# Tuning a minibinder against the methyltransferase UbiE

The binder covers a surface of *Piscirickettsia salmonis* UbiE made of a β-strand, its neighboring strands and the helices on either side. The starting design, a 65-residue minibinder, pairs its own first strand with that target strand. All structures and binding effects described here are computed, and none has been measured.

Target sequence: MYIQNYTLVIKQILKQLKVGGTIICEEPDLSTNFCNPSHTAYDESLHLFRSLGKAKKMNFKIGAELHTLFIELGLKITDMQFFQPVLMDEERKRFMDLSIFSARNDCIEYGLISSARFDALIDSLKKLAADDGYYFAIARQTHISAIKF

Starting binder: MKELADVIVGREKYDPDIDRFIEKNGSRFPELVEEYIKKGFEPEERIIKSGDITLRVVYLYKKKN

Structure prediction before any mutation:
Amino acid sequence: MYIQNYTLVIKQILKQLKVGGTIICEEPDLSTNFCNPSHTAYDESLHLFRSLGKAKKMNFKIGAELHTLFIELGLKITDMQFFQPVLMDEERKRFMDLSIFSARNDCIEYGLISSARFDALIDSLKKLAADDGYYFAIARQTHISAIKF
Amino acid sequence: MKELADVIVGREKYDPDIDRFIEKNGSRFPELVEEYIKKGFEPEERIIKSGDITLRVVYLYKKKN
Repeated sequence: MYIQNYTLVIKQILKQLKVGGTIICEEPDLSTNFCNPSHTAYDESLHLFRSLGKAKKMNFKIGAELHTLFIELGLKITDMQFFQPVLMDEERKRFMDLSIFSARNDCIEYGLISSARFDALIDSLKKLAADDGYYFAIARQTHISAIKF
Repeated sequence: MKELADVIVGREKYDPDIDRFIEKNGSRFPELVEEYIKKGFEPEERIIKSGDITLRVVYLYKKKN
């Protein structure tokens, strides 16, 4: 069975960390983003983003797996918090269209969407950001701290 | 000689498609690094790649008194 690449990196770091030292991990769970009320432009954007992640073979749920990983590694967990910001005003909600736009070249190069459809999606997201009737929740972050012993 | 006292692990900044989204939307990583610097730790940032992941790692060293 192939060991998770995240776990391999953490193990390498732990070999260097002093006994009694603290490791702190912050990782998102990108299955947790949402827009409320639901909106098709937001949902299409999430689908596009996740399709790109799948094409790049990325694990978008590491934040959900951290506690189990730390237990399996024999670490003494000292703190764990979730943080999931809510974006309600236009300026903050522009983070969605700006973040999707930063992936434009990759989305087109991987053949996930045409440039014309991508640009139309960005315009729809900008209009959604300006609509006070909608709020966005960005990915929940797991922040976990543990001691090596 | 420097001792690796603590370590902070987060998402790699060099994937702007995903890491930019996370950083803009509330990562606590930069604040935590600054708190360690104020406490006198010496940070050393590295990018670690392993297969399908790329991580931003800050090694935190404490000088001997």

Each mutant is made from the template, the best binder so far, and compared with it. Residues belong to the binder unless marked as the target's.

## Mutant 1

What do Val7→Gln and Asp52→Pro do to binding?

Prediction: The mutant is predicted to bind far more weakly and is discarded. Val7 nestles against target Ile13, Leu17 and Ile23 and pairs its backbone with target Thr22 and Ile24. In the mutant's altered pose, Gln7 has no stable contact, and position 52 trades a hydrogen bond to target Asn5 for contact with target Phe49. A polar amide probably suits valine's hydrophobic site poorly, though the proline may contribute.

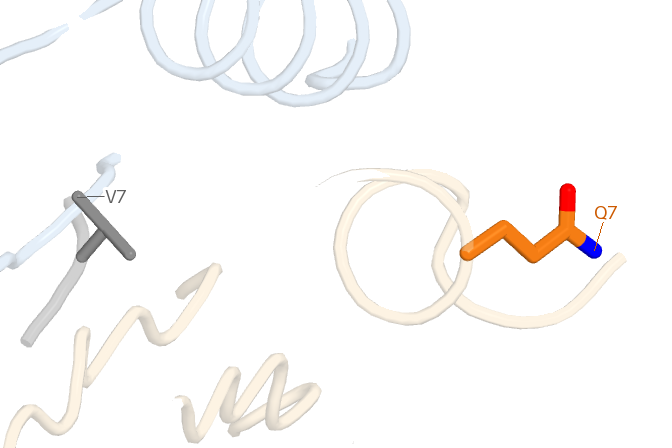
Val7→Gln with the old binder overlaid on the new pose, old side chain gray and new orange; target residues, blue in close-ups, are too distant to draw here. These views use one predicted model apiece and draw its polar contacts as dashes; the text goes by what most predictions agree on, which may be fewer bonds.

## Mutant 2

How do Val9→Leu and Asp17→Leu fare?

Prediction: Predicted affinity is much lower, so the template stands. Val9 fits against target Ile10, Ile23 and Cys25, with backbone hydrogen bonds to target Ile24 and Glu26. Leu9 only grazes target Ile24, and Glu3 and Leu4 lose contacts too, although Leu17 newly reaches target Ser102. The longer side chain at position 9 may disturb strand pairing.

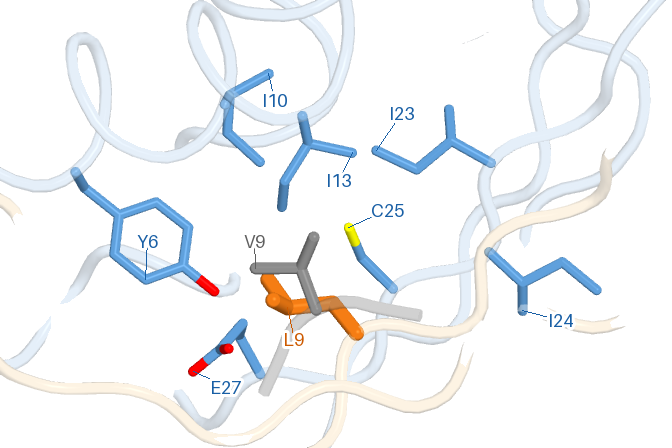
Val9→Leu beside target Ile10, Ile23, Ile24 and Cys25.

## Mutant 3

What follows from Val9→Phe with Lys24→Ala?

Prediction: Binding is predicted to be far weaker, and neither mutation is kept. The mutant cannot be placed reliably, so its contacts are unknown. Since Lys24 has no lasting target contact, the likelier cause is a ring too bulky for valine's site.

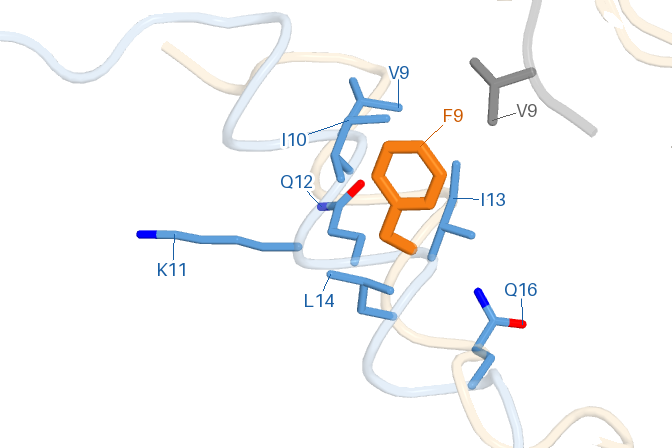
Val9→Phe overlaid on the earlier pose, with target Val9, Ile10 and Ile13.

## Mutant 4

What is the effect of Phe21→Asp and Gly51→Glu?

Prediction: Predicted affinity is about the same, and the template stays. Asp21 loses Phe21's faint contact with target Phe95, while Glu51, like the glycine, merely brushes target Asn5. Neither position appears to contribute much in this template.

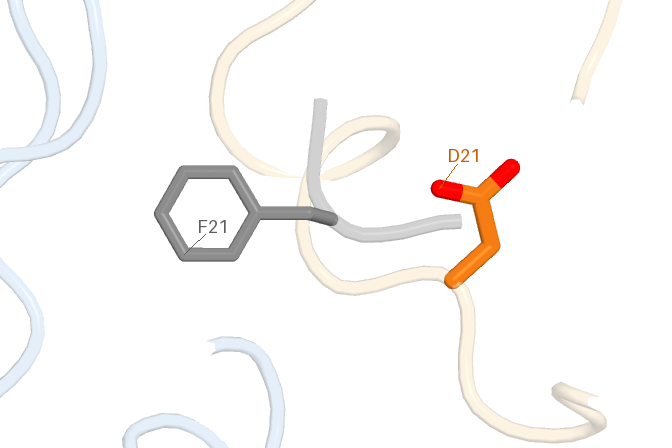
Phe21→Asp with the old binder overlaid on the new pose and no target residue near enough to draw.

## Mutant 5

How does binding respond to Gly26→Val and Ser50→Lys?

Prediction: This mutant is predicted to bind more tightly and becomes the template. Gly26 only skims the surface, whereas Val26 rests against target Ile138 and Gln141. Lys50 replaces a backbone hydrogen bond to target Asn5 with packing along target Asn5, Leu8 and Val9. Elsewhere, Ala5, Ile18 and Phe21 gain contacts with target Lys18, Ser99 and Leu87, respectively. Both larger side chains plausibly bury more surface, but their effects cannot be separated here.

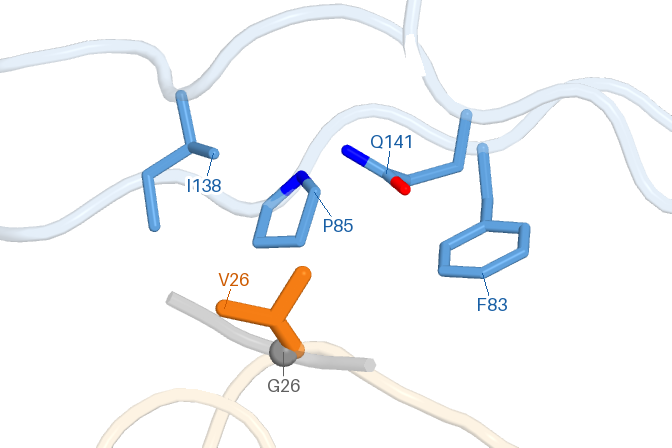
Gly26→Val among target Phe83, Pro85, Ile138 and Gln141.

## Mutant 6

What happens with Asn25→Tyr and Asp52→Asn?

Prediction: Binding is predicted to be similar, so neither is adopted. Tyr25 still touches target Arg92 but loses the hydrogen bond to it. Asn52 keeps target Tyr2 and Asn5 and adds a hydrogen bond to the backbone of target Lys57, while Ala5 leaves target Lys18. Gains and losses may cancel.

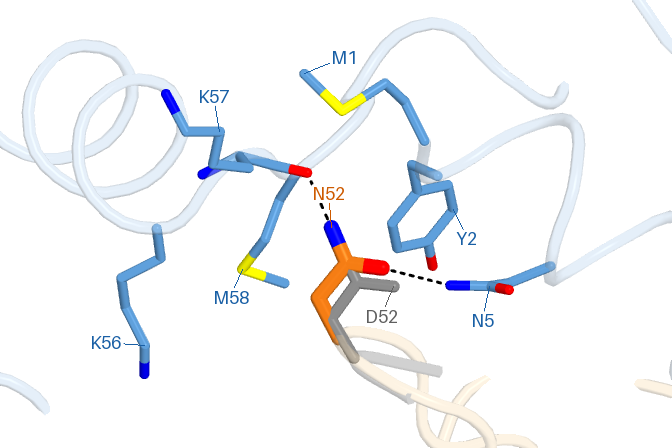
Asp52→Asn near target Tyr2, Asn5 and Lys57.

## Mutant 7

Where do Arg28→Lys and Phe29→Ser leave affinity?

Prediction: Predicted affinity hardly moves, and the template remains. Lys28 preserves arginine's contact with target Phe83 and its backbone hydrogen bond to target Glu26. Phe29 lies across target Ile24, Cys25, Glu26 and His143, whereas Ser29 just hydrogen-bonds to that glutamate, suggesting the ring is dispensable.

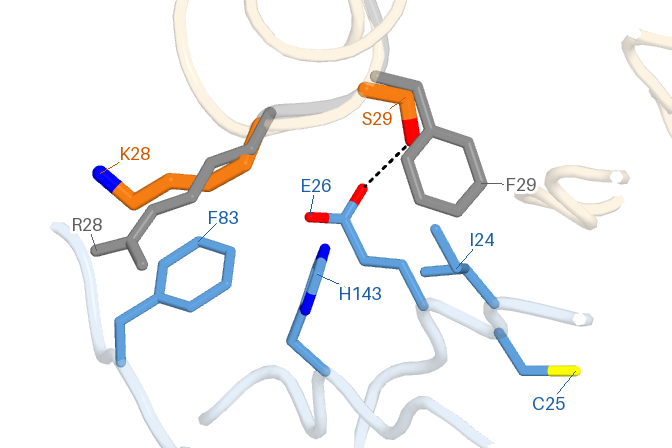
Arg28→Lys and Phe29→Ser with target Glu26, Phe83 and His143.

## Mutant 8

How do Phe29→Met and Lys50→Asp compare with the template?

Prediction: The mutant is predicted to bind about as tightly and is set aside. Of the old contacts, Met29 retains only target Glu26, and Asp50 only target Val9. The contacts do not explain why these losses cost so little, but a positive charge at position 50 seems unnecessary.

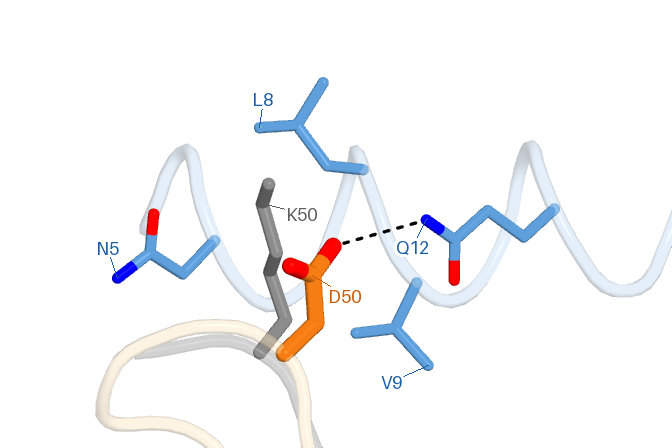
Lys50→Asp beside target Asn5, Leu8 and Val9.

## Mutant 9

What comes of Phe21→Leu and Val57→Met?

Prediction: Predicted affinity is lower, and both are dropped. Phe21 now spans target Leu87, Arg92, Phe95 and Ile138, of which Leu21 reaches only Phe95. Met57 keeps valine's contact with target Ile13, but Ile48 loses its own. New contacts, including a salt bridge from Lys24 to target Glu91, do not make up the difference. The ring may matter more than in mutant 4, whose template scarcely engages it, although methionine could share the blame.

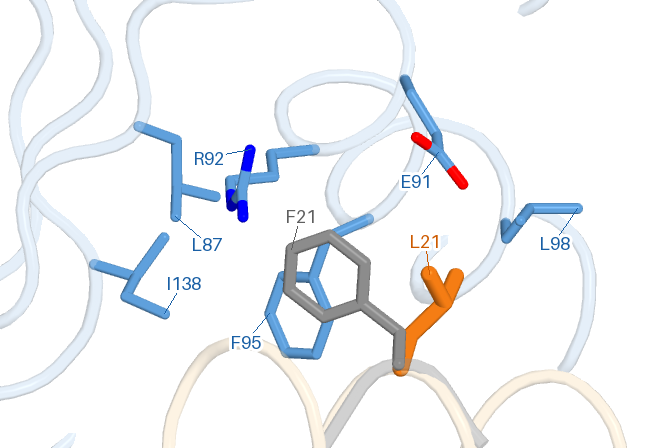
Phe21→Leu among target Leu87, Arg92, Phe95 and Ile138.

## Mutant 10

What do Val26→Thr and Tyr59→Gln bring?

Prediction: The mutant is predicted to bind more weakly, leaving the template in place. Thr26 keeps target Ile138 but exchanges target Gln141 for Phe95, and Phe21 shifts from target Leu87 and Arg92 to Leu98. Gln59 loses tyrosine's hydrogen bond to target Gln16. Either that loss or a hydroxyl in position 26's largely nonpolar surroundings could be responsible.

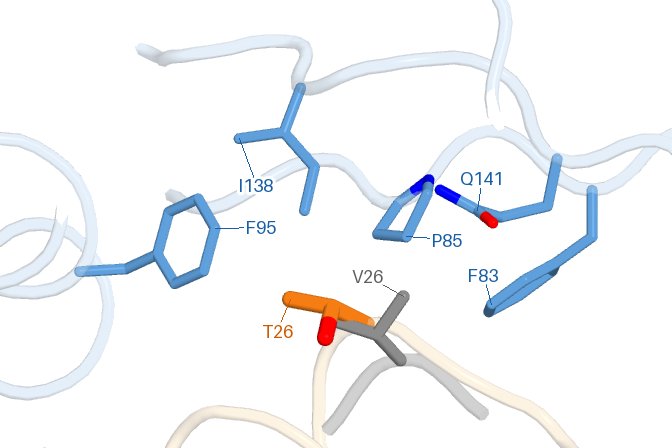
Val26→Thr with target Phe95, Ile138 and Gln141.

## Mutant 11

How does Arg28→Lys fare alongside Phe29→Tyr?

Prediction: Predicted binding is essentially unchanged, and neither is kept. Lys28 again reproduces arginine's contacts. Tyr29 gives up phenylalanine's broad contact and just brushes target Glu26, while Tyr36 leaves target Ile24. Ring packing here again looks optional.

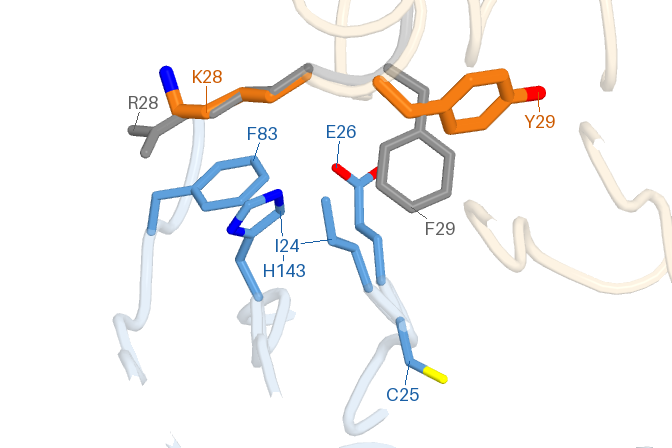
Arg28→Lys and Phe29→Tyr with target Ile24, Glu26 and Phe83.

## Mutant 12

What if Ala5→Leu accompanies Arg28→Lys?

Prediction: Predicted affinity stays level, so the template holds. Leu5 touches target Lys18 as alanine does, and Lys28 retains target Glu26 and Phe83. Leucine's extra carbons apparently find no new partner.

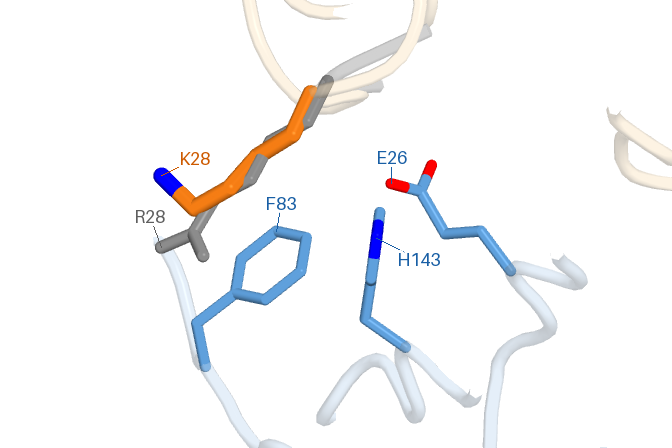
Arg28→Lys near target Glu26, Phe83 and His143.

## Mutant 13

How do Asp6→Met and Asp15→Leu affect binding?

Prediction: The mutant is predicted to bind comparably and is not retained. Met6 still lies against target Thr22 but loses aspartate's hydrogen bond to its backbone, while Leu15 keeps the contact with target Ser102. Ala5 gains backbone pairing with target Thr22, perhaps offsetting losses such as Val7's contact with target Ile23.

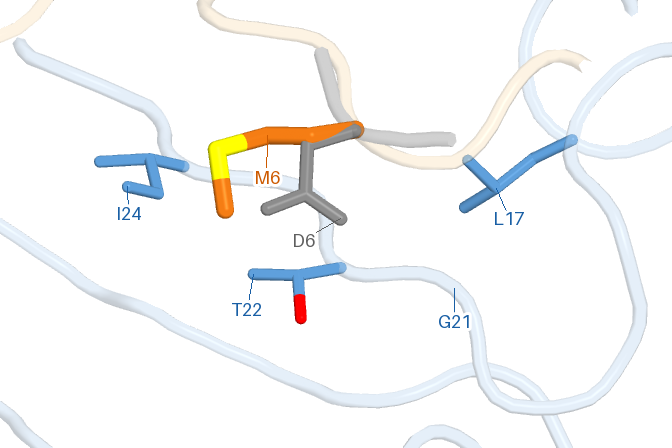
Asp6→Met beside target Leu17, Gly21, Thr22 and Ile24.

## Mutant 14

What results from Arg11→Pro and Phe29→Ile?

Prediction: Predicted affinity is higher, making this the new template. Pro11, like Arg11 in the preceding template, only grazes target Glu26 and Glu27, and Ile29 keeps just target Glu26 among phenylalanine's partners. Neighboring Glu12 gains contact with target Tyr2, which Asp52 largely gives up, and a backbone hydrogen bond to target Glu27. Proline may hold the backbone in a shape that positions Glu12, but neither mutation is tested alone.

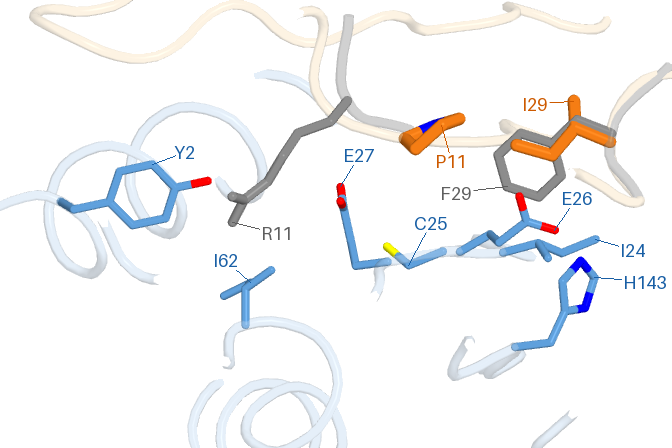
Arg11→Pro and Phe29→Ile with target Tyr2, Glu26 and Glu27.

## Mutant 15

How do Asn25→Tyr and Asp52→Asn behave on this template?

Prediction: Again predicted affinity is about equal, and neither is adopted. Tyr25 leans on target Arg92 and hydrogen-bonds to target Glu91 instead of that arginine. Asn52 turns a glancing contact with target Asn5 into a hydrogen bond. Such bonds may gain little because water competes for the same groups.

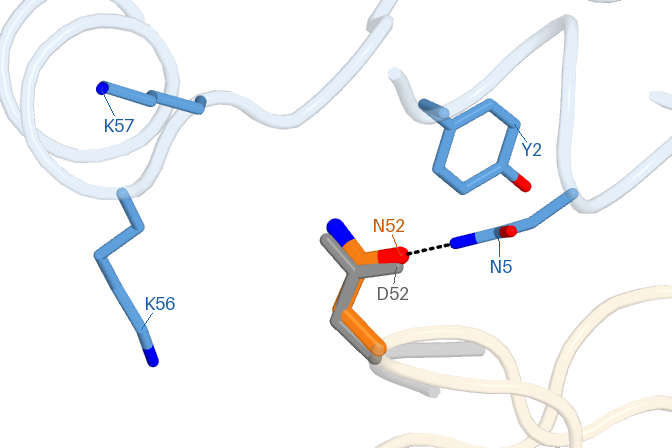
Asp52→Asn near target Tyr2, Asn5, Lys56 and Lys57.

## Mutant 16

What about Glu42→Asp with Asp52→Asn?

Prediction: No clear change in binding is predicted, so the template stays. Position 42 has no steady target contact with either side chain. Asn52 hydrogen-bonds to the backbone of target Lys57, a residue Asp52 only skims, without evident benefit.

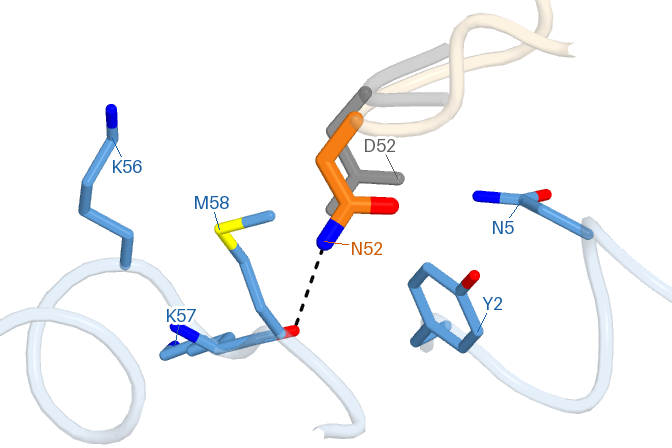
Asp52→Asn beside target Asn5, Lys57 and Met58.

## Mutant 17

How do Asp17→Glu and Asp52→Asn perform together?

Prediction: Predicted affinity is much the same, and neither is carried forward. Glu17 reaches target Leu98, where aspartate has no stable contact, and Asn52 again bonds to the backbone of target Lys57. These additions may be too peripheral to matter.

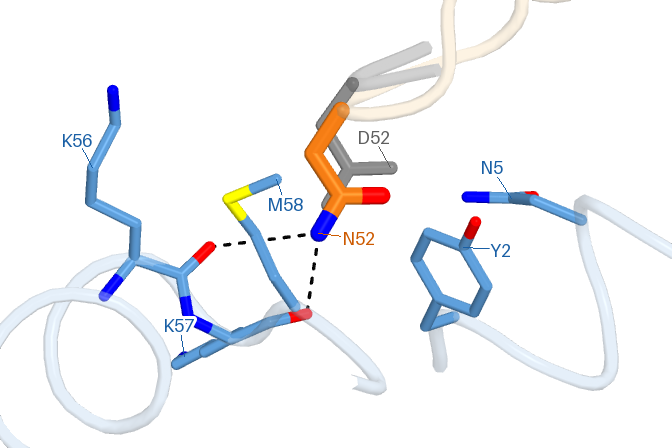
Asp52→Asn with target Tyr2, Asn5 and Lys57.

## What this target wants from a binder

The best design is mutant 14, which carries Arg11→Pro, Gly26→Val, Phe29→Ile and Ser50→Lys and is predicted to bind far more tightly than the starting binder.

Final binder: MKELADVIVGPEKYDPDIDRFIEKNVSRIPELVEEYIKKGFEPEERIIKKGDITLRVVYLYKKKN

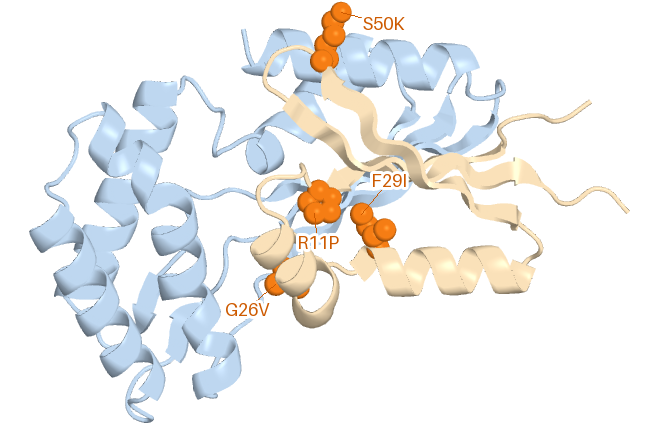
The final complex, with the target pale blue, the binder pale orange and side chains that differ from the start as orange spheres.

The predictions favor a strand paired with target Thr22, Ile24 and Glu26, with small, β-branched valines at binder positions 7 and 9. Nonpolar Ile48, Ile53, Leu55 and Val57 cover the adjacent target helix, where Tyr59 hydrogen-bonds to target Gln16. Across the sheet, they favor an aromatic Phe21 against target Leu87 and Phe95 and a compact, nonpolar Val26 against target Ile138. Pro11 and Ile29 are favored together.

Because all mutations come in pairs, preferences at single positions remain inferences. Positions 28, 29 and 50 appear tolerant, and extra hydrogen bonds from position 52 bring no clear predicted gain. The changes to avoid most are a polar side chain at position 7 and a larger one at position 9, which accompany the steepest predicted losses.